Designing a minibinder for a Thermus protein

The target is a beta-galactosidase C-terminal domain-containing protein from Thermus.

Target sequence: MRLLALALALLSSALAQGIPQVRELSERELYWFLVNRTQEVRVVGLPPASLGEALKGKRLTLVLGREAPPRWAQGARVHRLGGTPLSGWFLLADGRFFVGPKGGGYVVVESPEVVAVVWGHLAAALGAVR

Starting binder sequence: MSEEEKKKKGEKKYSFKNGGSELVLYKTKYGYFLDDRRKGDNKRKRIELSADDEDGEEIAELFEDLMANAISIMNEIAKAAEEDQ

Structure prediction before any mutation:
């Protein structure tokens, strides 16, 4: 199966059924997905630098604890809370993709409903309305 | 004999709570529900990943791992936001 075909299948399934579609991706597959299929990304915590490079130039919101914003997030809207560094990371893209690490790979969930619920609660905790 | 095998009923796995709002992940014999309860909103939002096919369990475990990670981090954020008040 080609990486492009996998990315297209993820998008098509969500539109057709409304049922969350869940995929496990390698780092290479996720990198390509982020570069080619995302435009607006809300990043919580710091992903590995290699994946962060896939996000350069995108419309970014970044939520951090004590961490310094990385160079790949230049121009991002940053919520920096202080305290300790966050213990991990995840991201939400284009109001429909929910991504995070699992073991040696990554999980992508395509579900506008899941993304809306997760961001809604997170944004409320941040005190951000938008 | 399996004393732990009996977790077929709905089981609350993880929760995030902030003010009067709550996000809860449940595991049932039919898969996972993500319940969203907002203050001032009587409507429950429920997202179910399972079907009666063989892939449902595998998909549910991937979703659980992702949600557990996210909920843990969200709790850290809520704590940090509260402490910065």
């Amino acid at each position: 199966m080609r990486l492009l075909a996998l990315a297209l299948a993820l998008l098509s399934s969500a539109l057709a059924q409304g049922i969350p579609q869940v995929r496990e991706l390698s780092e290479r597959e996720l990198y390509w997905f982020l570069v080619n299929r995302t435009q607006e990304v809300r990043v919580v915590g710091l992903p590995p630098a290699s994946l962060g490079e896939a996000l350069k130039g995108k419309r970014l919101t970044l939520v951090l604890g004590r961490e310094a914003p990385p160079r790949w997030a230049q121009g991002a809207r940053v919520h920096r809370l202080g305290g300790t560094p966050l213990s991990g990371w995840f991201l939400l893209a284009d109001g429909r993709f929910f991504v995070g690490p699992k073991g040696g790979g990554y999980v992508v969930v395509e579900s506008p409903e899941v993304v809306a619920v997760v961001w809604g609660h997170l944004a409320a905790a941040l005190g951000a309305v938008r | 004999m399996s004393e732990e095998e009996k977790k077929k009923k709905g089981e609350k796995k993880y929760s995030f709570k902030n003010g009067g709002s709550e996000l809860v992940l449940y595991k049932t014999k039919y898969g996972y529900f993500l319940d969203d309860r907002r203050k001032g909103d009587n409507k429950r939002k429920r997202i179910e990943l399972s079907a009666d096919d063989e892939d449902g369990e595998e998909i549910a475990e991937l979703f659980e791992d992702l949600m557990a990670n996210a909920i843990s981090i969200m709790n850290e954020i809520a704590k940090a936001a509260e402490e910065d008040q």

All structures and outcomes here are computed predictions, and none has been tested by experiment.

The first candidate is Leu23Met/Ile59Lys. In the starting binder, Leu23 on the second strand rests against target Val117 and His121, while Ile59 on the second helix touches target Val22. This variant is predicted to engage the target more strongly than the starting design, and it becomes the current lead. Met23 adds target Val118, Lys59 adds target Ile19, and binder Leu34 now meets target Val117. Longer, flexible side chains may reach more of the nonpolar surface, though neither substitution can be credited alone.

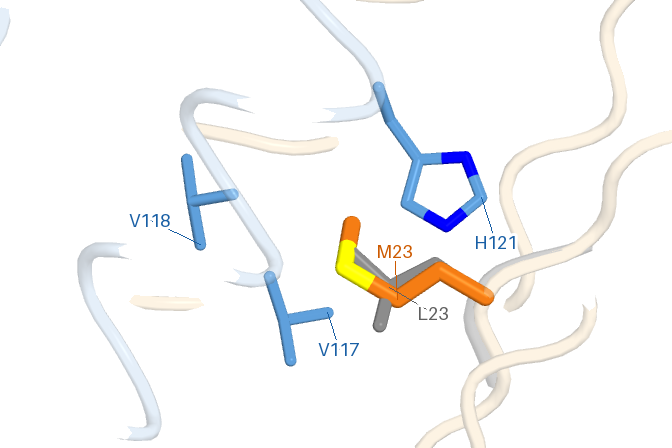
Leu23Met, with the old side chain in gray, the new one in orange, and target Val117, Val118 and His121 in blue. The close-ups each come from a single predicted structure, whose polar contacts are dashed; the description keeps to bonds found in a majority of the models.

Met67Tyr/Ala70Phe puts two aromatic rings on the second helix, where Met67 touches target Phe98 and Val118, and Ala70 sits against target Phe90 and Phe98. The pair is computed to reduce affinity and is dropped. Phe70 extends to Val118, but Tyr67 makes no lasting contact, and binder Asn18, Met23 and Arg38 all lose some packing. The rings probably crowd a patch that was already well filled.

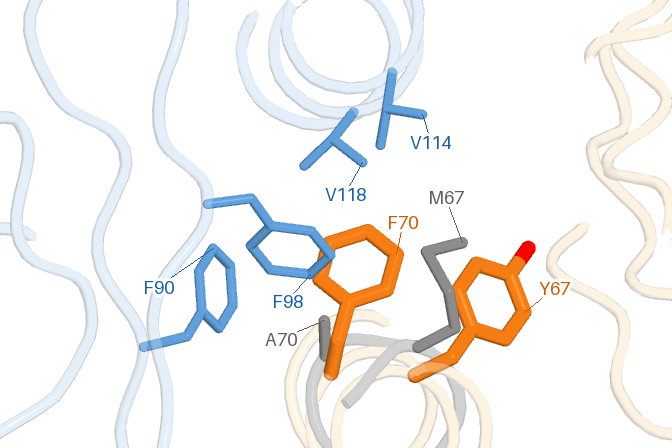
Met67Tyr/Ala70Phe beside target Phe90, Phe98, Val114 and Val118.

Further along that helix, Glu76Gln changes a residue that hydrogen bonds to target Ser87, including its backbone. Predicted binding appears essentially unaffected, so the lead keeps Glu76. The glutamine preserves those bonds, adds another to the backbone of target Pro85 and touches target Leu86. This loop seems to accept a hydrogen-bonding partner with or without a charge.

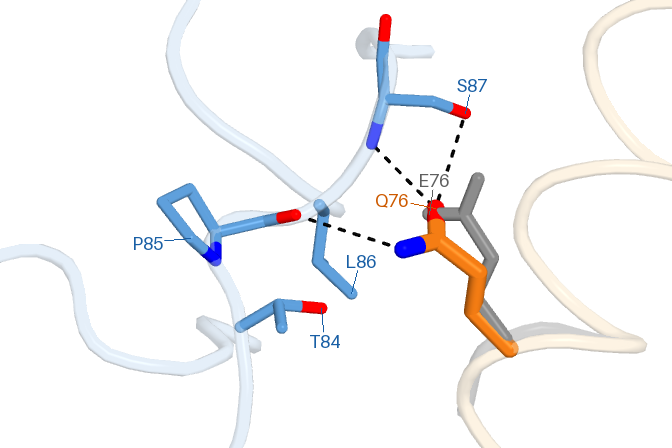
Glu76Gln at the target loop containing Pro85, Leu86 and Ser87.

Ile47Leu alters a fourth-strand residue that lies against target Glu113 and Val114. The variant is expected to engage the target about as strongly as the current lead and is not adopted. Leucine touches the same residues, suggesting that the position of the side chain's branch matters little here.

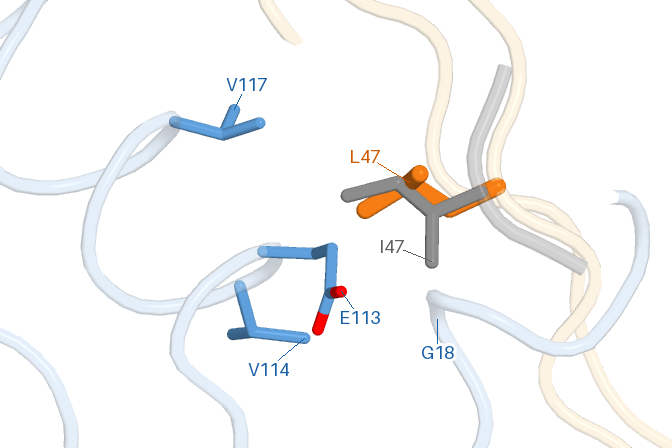
Ile47Leu near target Glu113, Val114 and Val117.

The next candidate is Asp36His/Glu48His. Asp36 on the third strand touches target Val117 and hydrogen bonds to target His121, whereas Glu48 on the fourth has no consistent target contact. The change is predicted to lower affinity and is discarded. His36 stays against Val117 without the hydrogen bond, His48 only grazes target Gly18, and binder Leu34 and Arg38 lose some packing. Aspartate is a good acceptor for a histidine's ring NH, so its removal is a plausible cause, although the two substitutions are not separated.

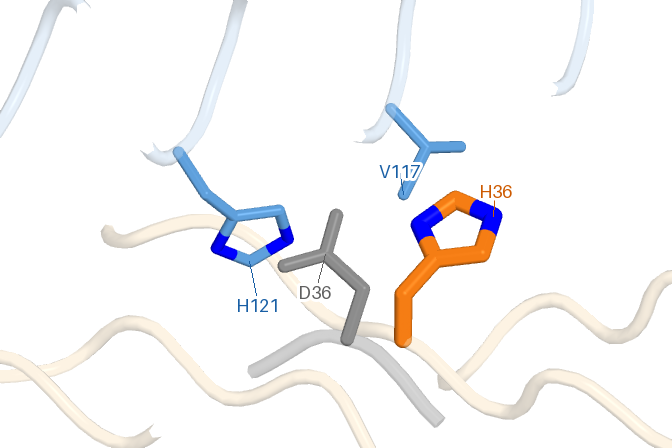
Asp36His with target Val117 and His121.

Arg38Tyr replaces a binder loop residue that lies along target Gly120 and His121 and hydrogen bonds to the latter. With tyrosine present, modelled binding appears diminished, and Arg38 stays. Tyr38 finds no stable contact, and binder Met74 separates from target Val118. A rigid ring presumably cannot follow the target helix as the long, flexible arginine does.

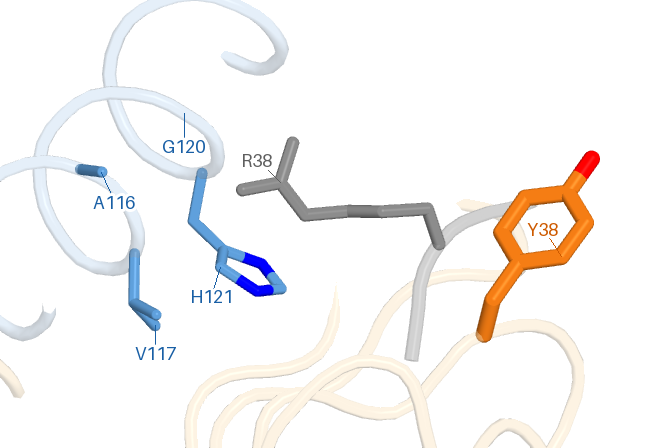
Arg38Tyr beside target Val117, Gly120 and His121.

Met23Ala shortens the strand residue that spans target Val117, Val118 and His121. This variant is predicted to engage the target less strongly than the current lead and is set aside. Ala23 reaches only His121, and binder Leu66, Ile73 and Met74 also give up some contact. A methyl group likely leaves a gap where a larger hydrophobic side chain supports the surrounding interface.

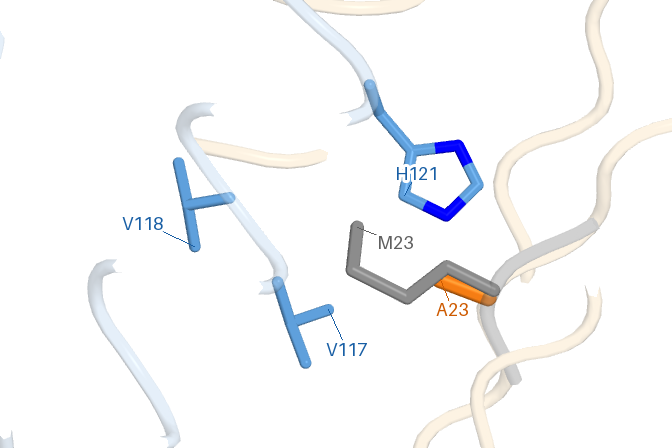
Met23Ala facing target Val117, Val118 and His121.

Arg38Asp/Ile77Met changes the loop arginine at target Gly120 and His121 together with a second-helix isoleucine nestled among target Val63, Leu81, Leu86 and Leu122. The combination is computed to reduce affinity, leaving the lead as it is. Asp38 has no steady hold on the target, Met77 trades Leu86 for target Leu126, and binder Met74 and Ala80 lose some packing. Removing the arginine could explain the result, as with Arg38Tyr, so the effect of Met77 is unresolved.

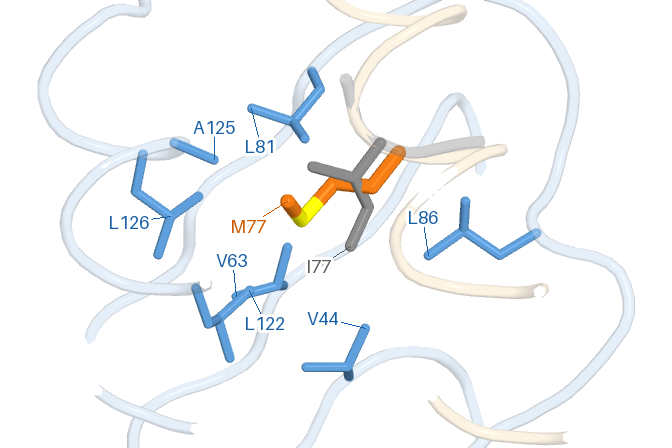
Ile77Met among target Val63, Leu81, Leu86, Leu122 and Leu126.

In Asn18Phe/Leu62Phe, the original first-strand asparagine touches target Ala125, and the second-helix leucine touches target Val22, Glu24, Lys102 and Val107. Predicted binding appears about the same, and neither substitution is kept. Phe18 spreads onto target Ala124 and Ala128 as well, Phe62 retains the leucine's partners, and binder Ile77 loses target Leu86. Both sites seem to have room for a ring, though a gain at one could mask a cost at the other.

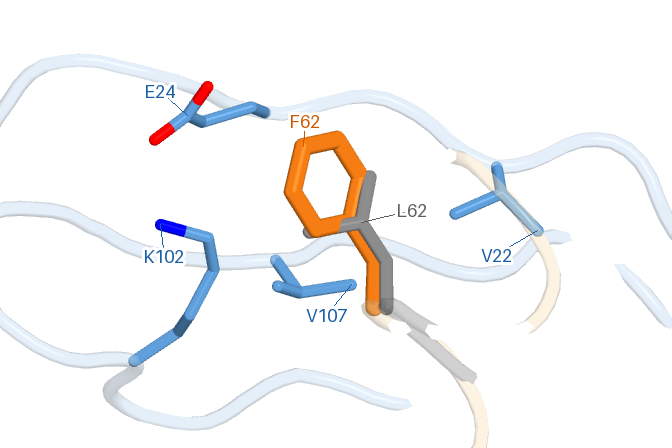
Leu62Phe against target Val22, Glu24, Lys102 and Val107.

Leu34Ala/Leu49Phe shrinks one strand residue and enlarges another. Leu34 covers target Val114 and Val117, and Leu49 touches target Pro20. The variant is expected to hold the target less strongly than the current lead and is dropped. Phe49 adds target Val22, while Ala34 no longer reaches either of its valines. Uncovering that hydrophobic face of the target helix may cost more than the ring can return.

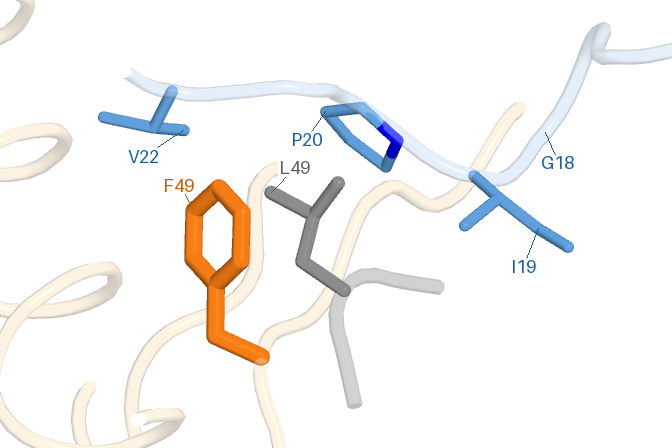
Leu49Phe near target Ile19, Pro20 and Val22.

Ala81Val sits near the end of the second helix, where the alanine only brushes target Ala125. It is predicted to enhance affinity, and the current lead now carries Leu23Met/Ile59Lys/Ala81Val. Binder Val81 settles against target Leu81. Its extra methyl groups probably extend the hydrophobic cluster that binder Ile77 and Ala80 form around that leucine.

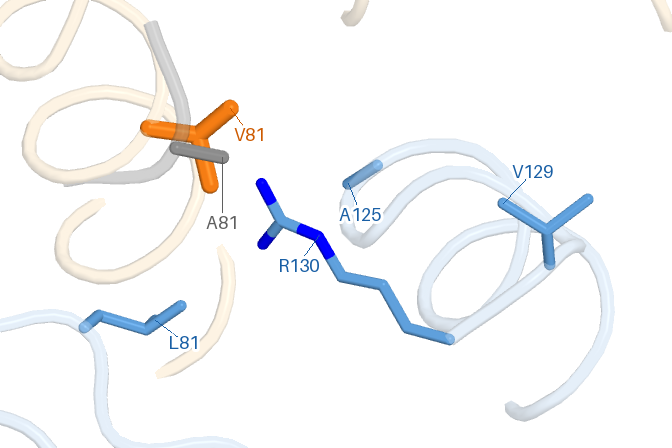
Ala81Val with target Leu81, Ala125 and Val129.

Leu49Gln returns to the fourth strand, where Leu49 has no persistent target contact in the new lead. Computed binding appears diminished, so leucine remains. Gln49 just grazes target Pro20, and binder Arg38 slips off target His121. The local contacts do not explain the drop, although leucine may help hold the binder's own fold in shape.

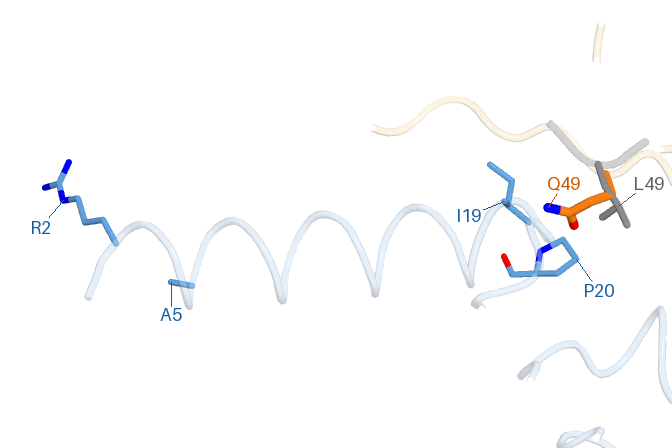
Leu49Gln near target Ile19 and Pro20.

Leu62Gln/Asp65Tyr changes neighboring turns of the second helix. Leu62 lies against target Val22, Glu24, Lys102 and Val107, and Asp65 also touches Lys102. This variant is predicted to engage the target less strongly than the current lead and is not kept. Gln62 gains a hydrogen bond to Glu24 but leaves Val22, Tyr65 still meets Lys102, and binder Leu34 loses target Val114. The cost could come from reduced nonpolar packing, from removing a negative charge beside the lysine, or from both.

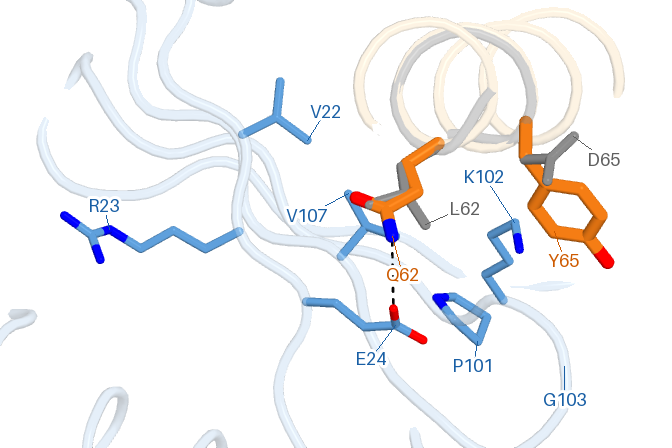
Leu62Gln/Asp65Tyr beside target Val22, Glu24, Lys102 and Val107.

Phe16Asn/Tyr30Ile replaces a first-strand ring that rests on target His121 and a loop tyrosine with no regular target contact. The pair is modelled as reducing affinity and is discarded. Asn16 scarcely reaches His121, and Ile30 stays out of the interface. Binder Ile77 also loses target Val63, while binder Ala80 and Val81 leave target Leu81. Losing the ring against the histidine is the more direct explanation, but an effect of Ile30 on the fold cannot be excluded.

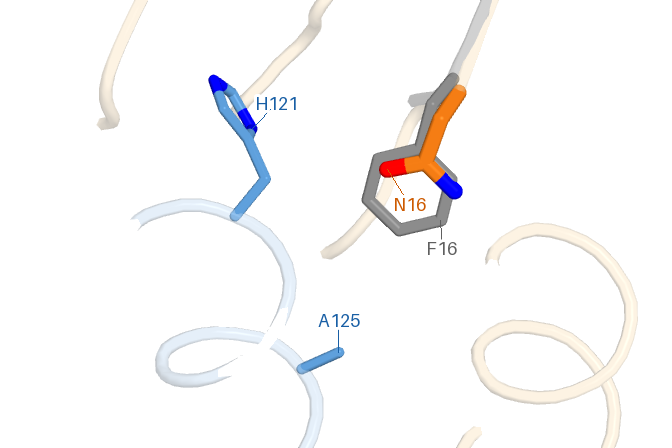
Phe16Asn with target His121 and Ala125.

Arg38Asp now comes on its own, in a lead whose arginine lies against target Gly120 and His121. Predicted binding appears weakened, and the arginine is retained. Asp38 makes no lasting contact with the target. Since tyrosine also loses contact here, the site probably depends on arginine's reach and flexibility, and perhaps on its charge.

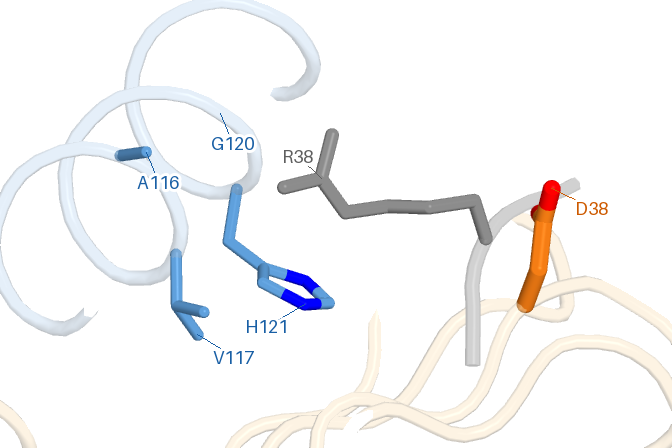
Arg38Asp beside target Val117, Gly120 and His121.

Asn18Ile changes the first-strand residue next to target Ala125. The variant is expected to engage the target less strongly than the current lead, so Asn18 stays. Ile18 still touches Ala125, but binder Ala80 and Val81 part from target Leu81. Phenylalanine was tolerated here as part of a pair, so the trouble may be isoleucine's branching close to the backbone, which could nudge the end of the binder helix aside.

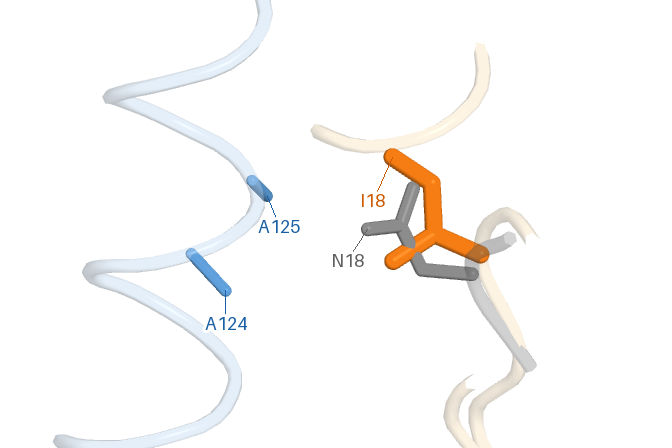
Asn18Ile next to target Ala124 and Ala125.

Ser50Lys places a positive charge on the fourth strand, where serine has no stable target contact. The substitution is computed to be roughly neutral for affinity and is not carried forward. Lys50 forms a backbone-to-backbone hydrogen bond with target Ile19, while binder Leu66 loses target Val107. The new bond does not use the lysine side chain, and the gain and loss may cancel.

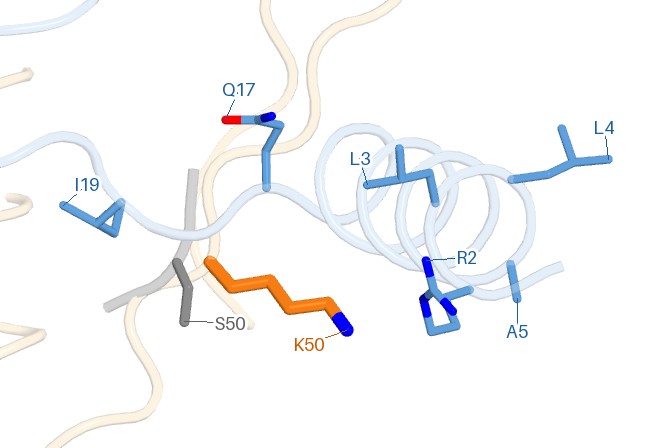
Ser50Lys near target Arg2, Gln17 and Ile19.

Ser50Asp puts the opposite charge in place of the same uninvolved serine. In its presence, modelled binding appears diminished, and the lead is unchanged. Asp50 touches target Ile19 and binder Ile47 gains target Pro20, but binder Leu34 loses target Val114 and binder Arg38 loses target Gly120. The binder's sheet may be shifting toward the target's N-terminal segment at the expense of more useful helix contacts.

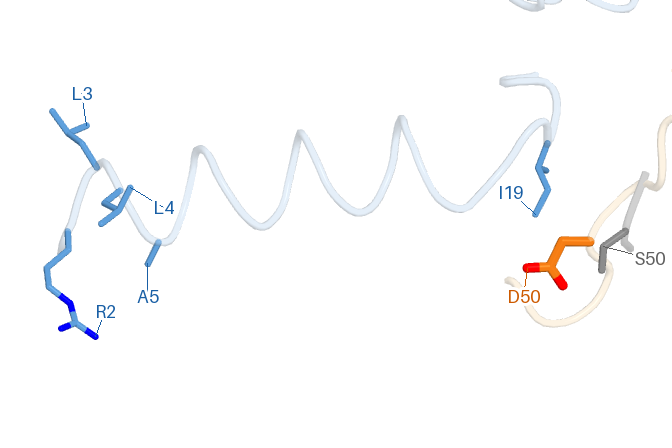
Ser50Asp near target Arg2, Ala5 and Ile19.

Leu66Phe enlarges a second-helix residue seated on target Phe98, Val99, Gly100, Val107 and Val109. This variant is predicted to engage the target less strongly than the current lead and is dropped. Phe66 keeps those partners, and binder Phe63 gains target Val22. However, binder Leu62, Met67 and Ile73 lose target Val107, Val118 and Leu86, respectively. The ring likely props the helix away from a surface that leucine already fits.

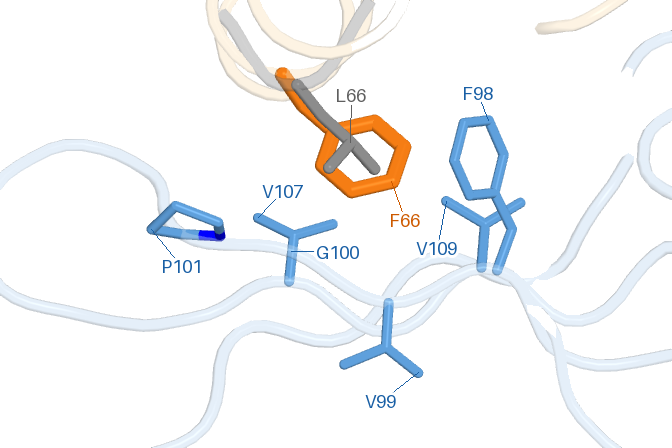
Leu66Phe over target Phe98, Gly100, Val107 and Val109.

The best design overall is Leu23Met/Ile59Lys/Ala81Val. It is predicted to bind far better than the starting design, and its interface is modelled with confidence.

Final binder sequence: MSEEEKKKKGEKKYSFKNGGSEMVLYKTKYGYFLDDRRKGDNKRKRIELSADDEDGEEKAELFEDLMANAISIMNEIAKAVEEDQ

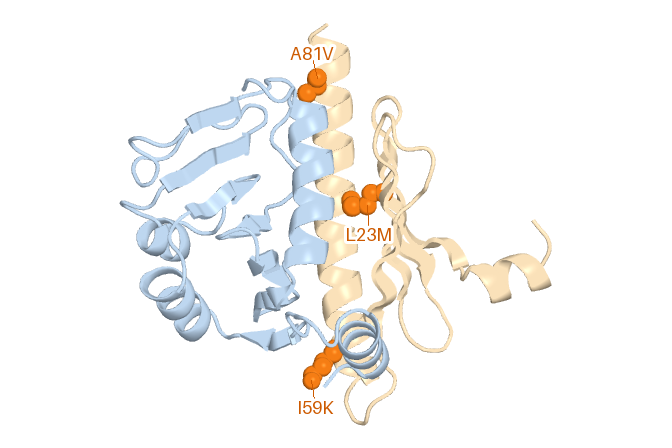
The final complex, with the target in pale blue, the binder in pale orange, and the Leu23Met, Ile59Lys and Ala81Val side chains as orange spheres.

For this target, the predictions favor a helix with a closely fitted hydrophobic face. Binder Leu62, Phe63 and Leu66 cover the target strands around Val107 and Val109. Binder Met67, Ala70, Ile73 and Met74 cover the patch around target Phe90, Phe98 and Val118, and binder Ile77, Ala80 and Val81 gather around target Leu81. Valine does better than alanine at binder position 81, whereas aromatic rings are disfavored at 66, or at 67 and 70 together. Along the edge, binder Asn69 and Glu76 supply hydrogen bonds to target Trp89 and Ser87, with glutamine serving about as well at 76.

On the binder's sheet and adjoining loop, the predictions favor enclosing the target helix from Val114 to His121. That means a long hydrophobic side chain at 23 (methionine, which entered alongside Lys59) and arginine at 38. Paired substitutions also suggest keeping the ring of Phe16, the bulk of Leu34 and the hydrogen bond of Asp36. Isoleucine at 18, glutamine at 49 and aspartate at 50 are all disfavored. More broadly, the predictions favor filling spare room while preserving the packing nearby, since a new contact often brings no benefit when existing ones are lost.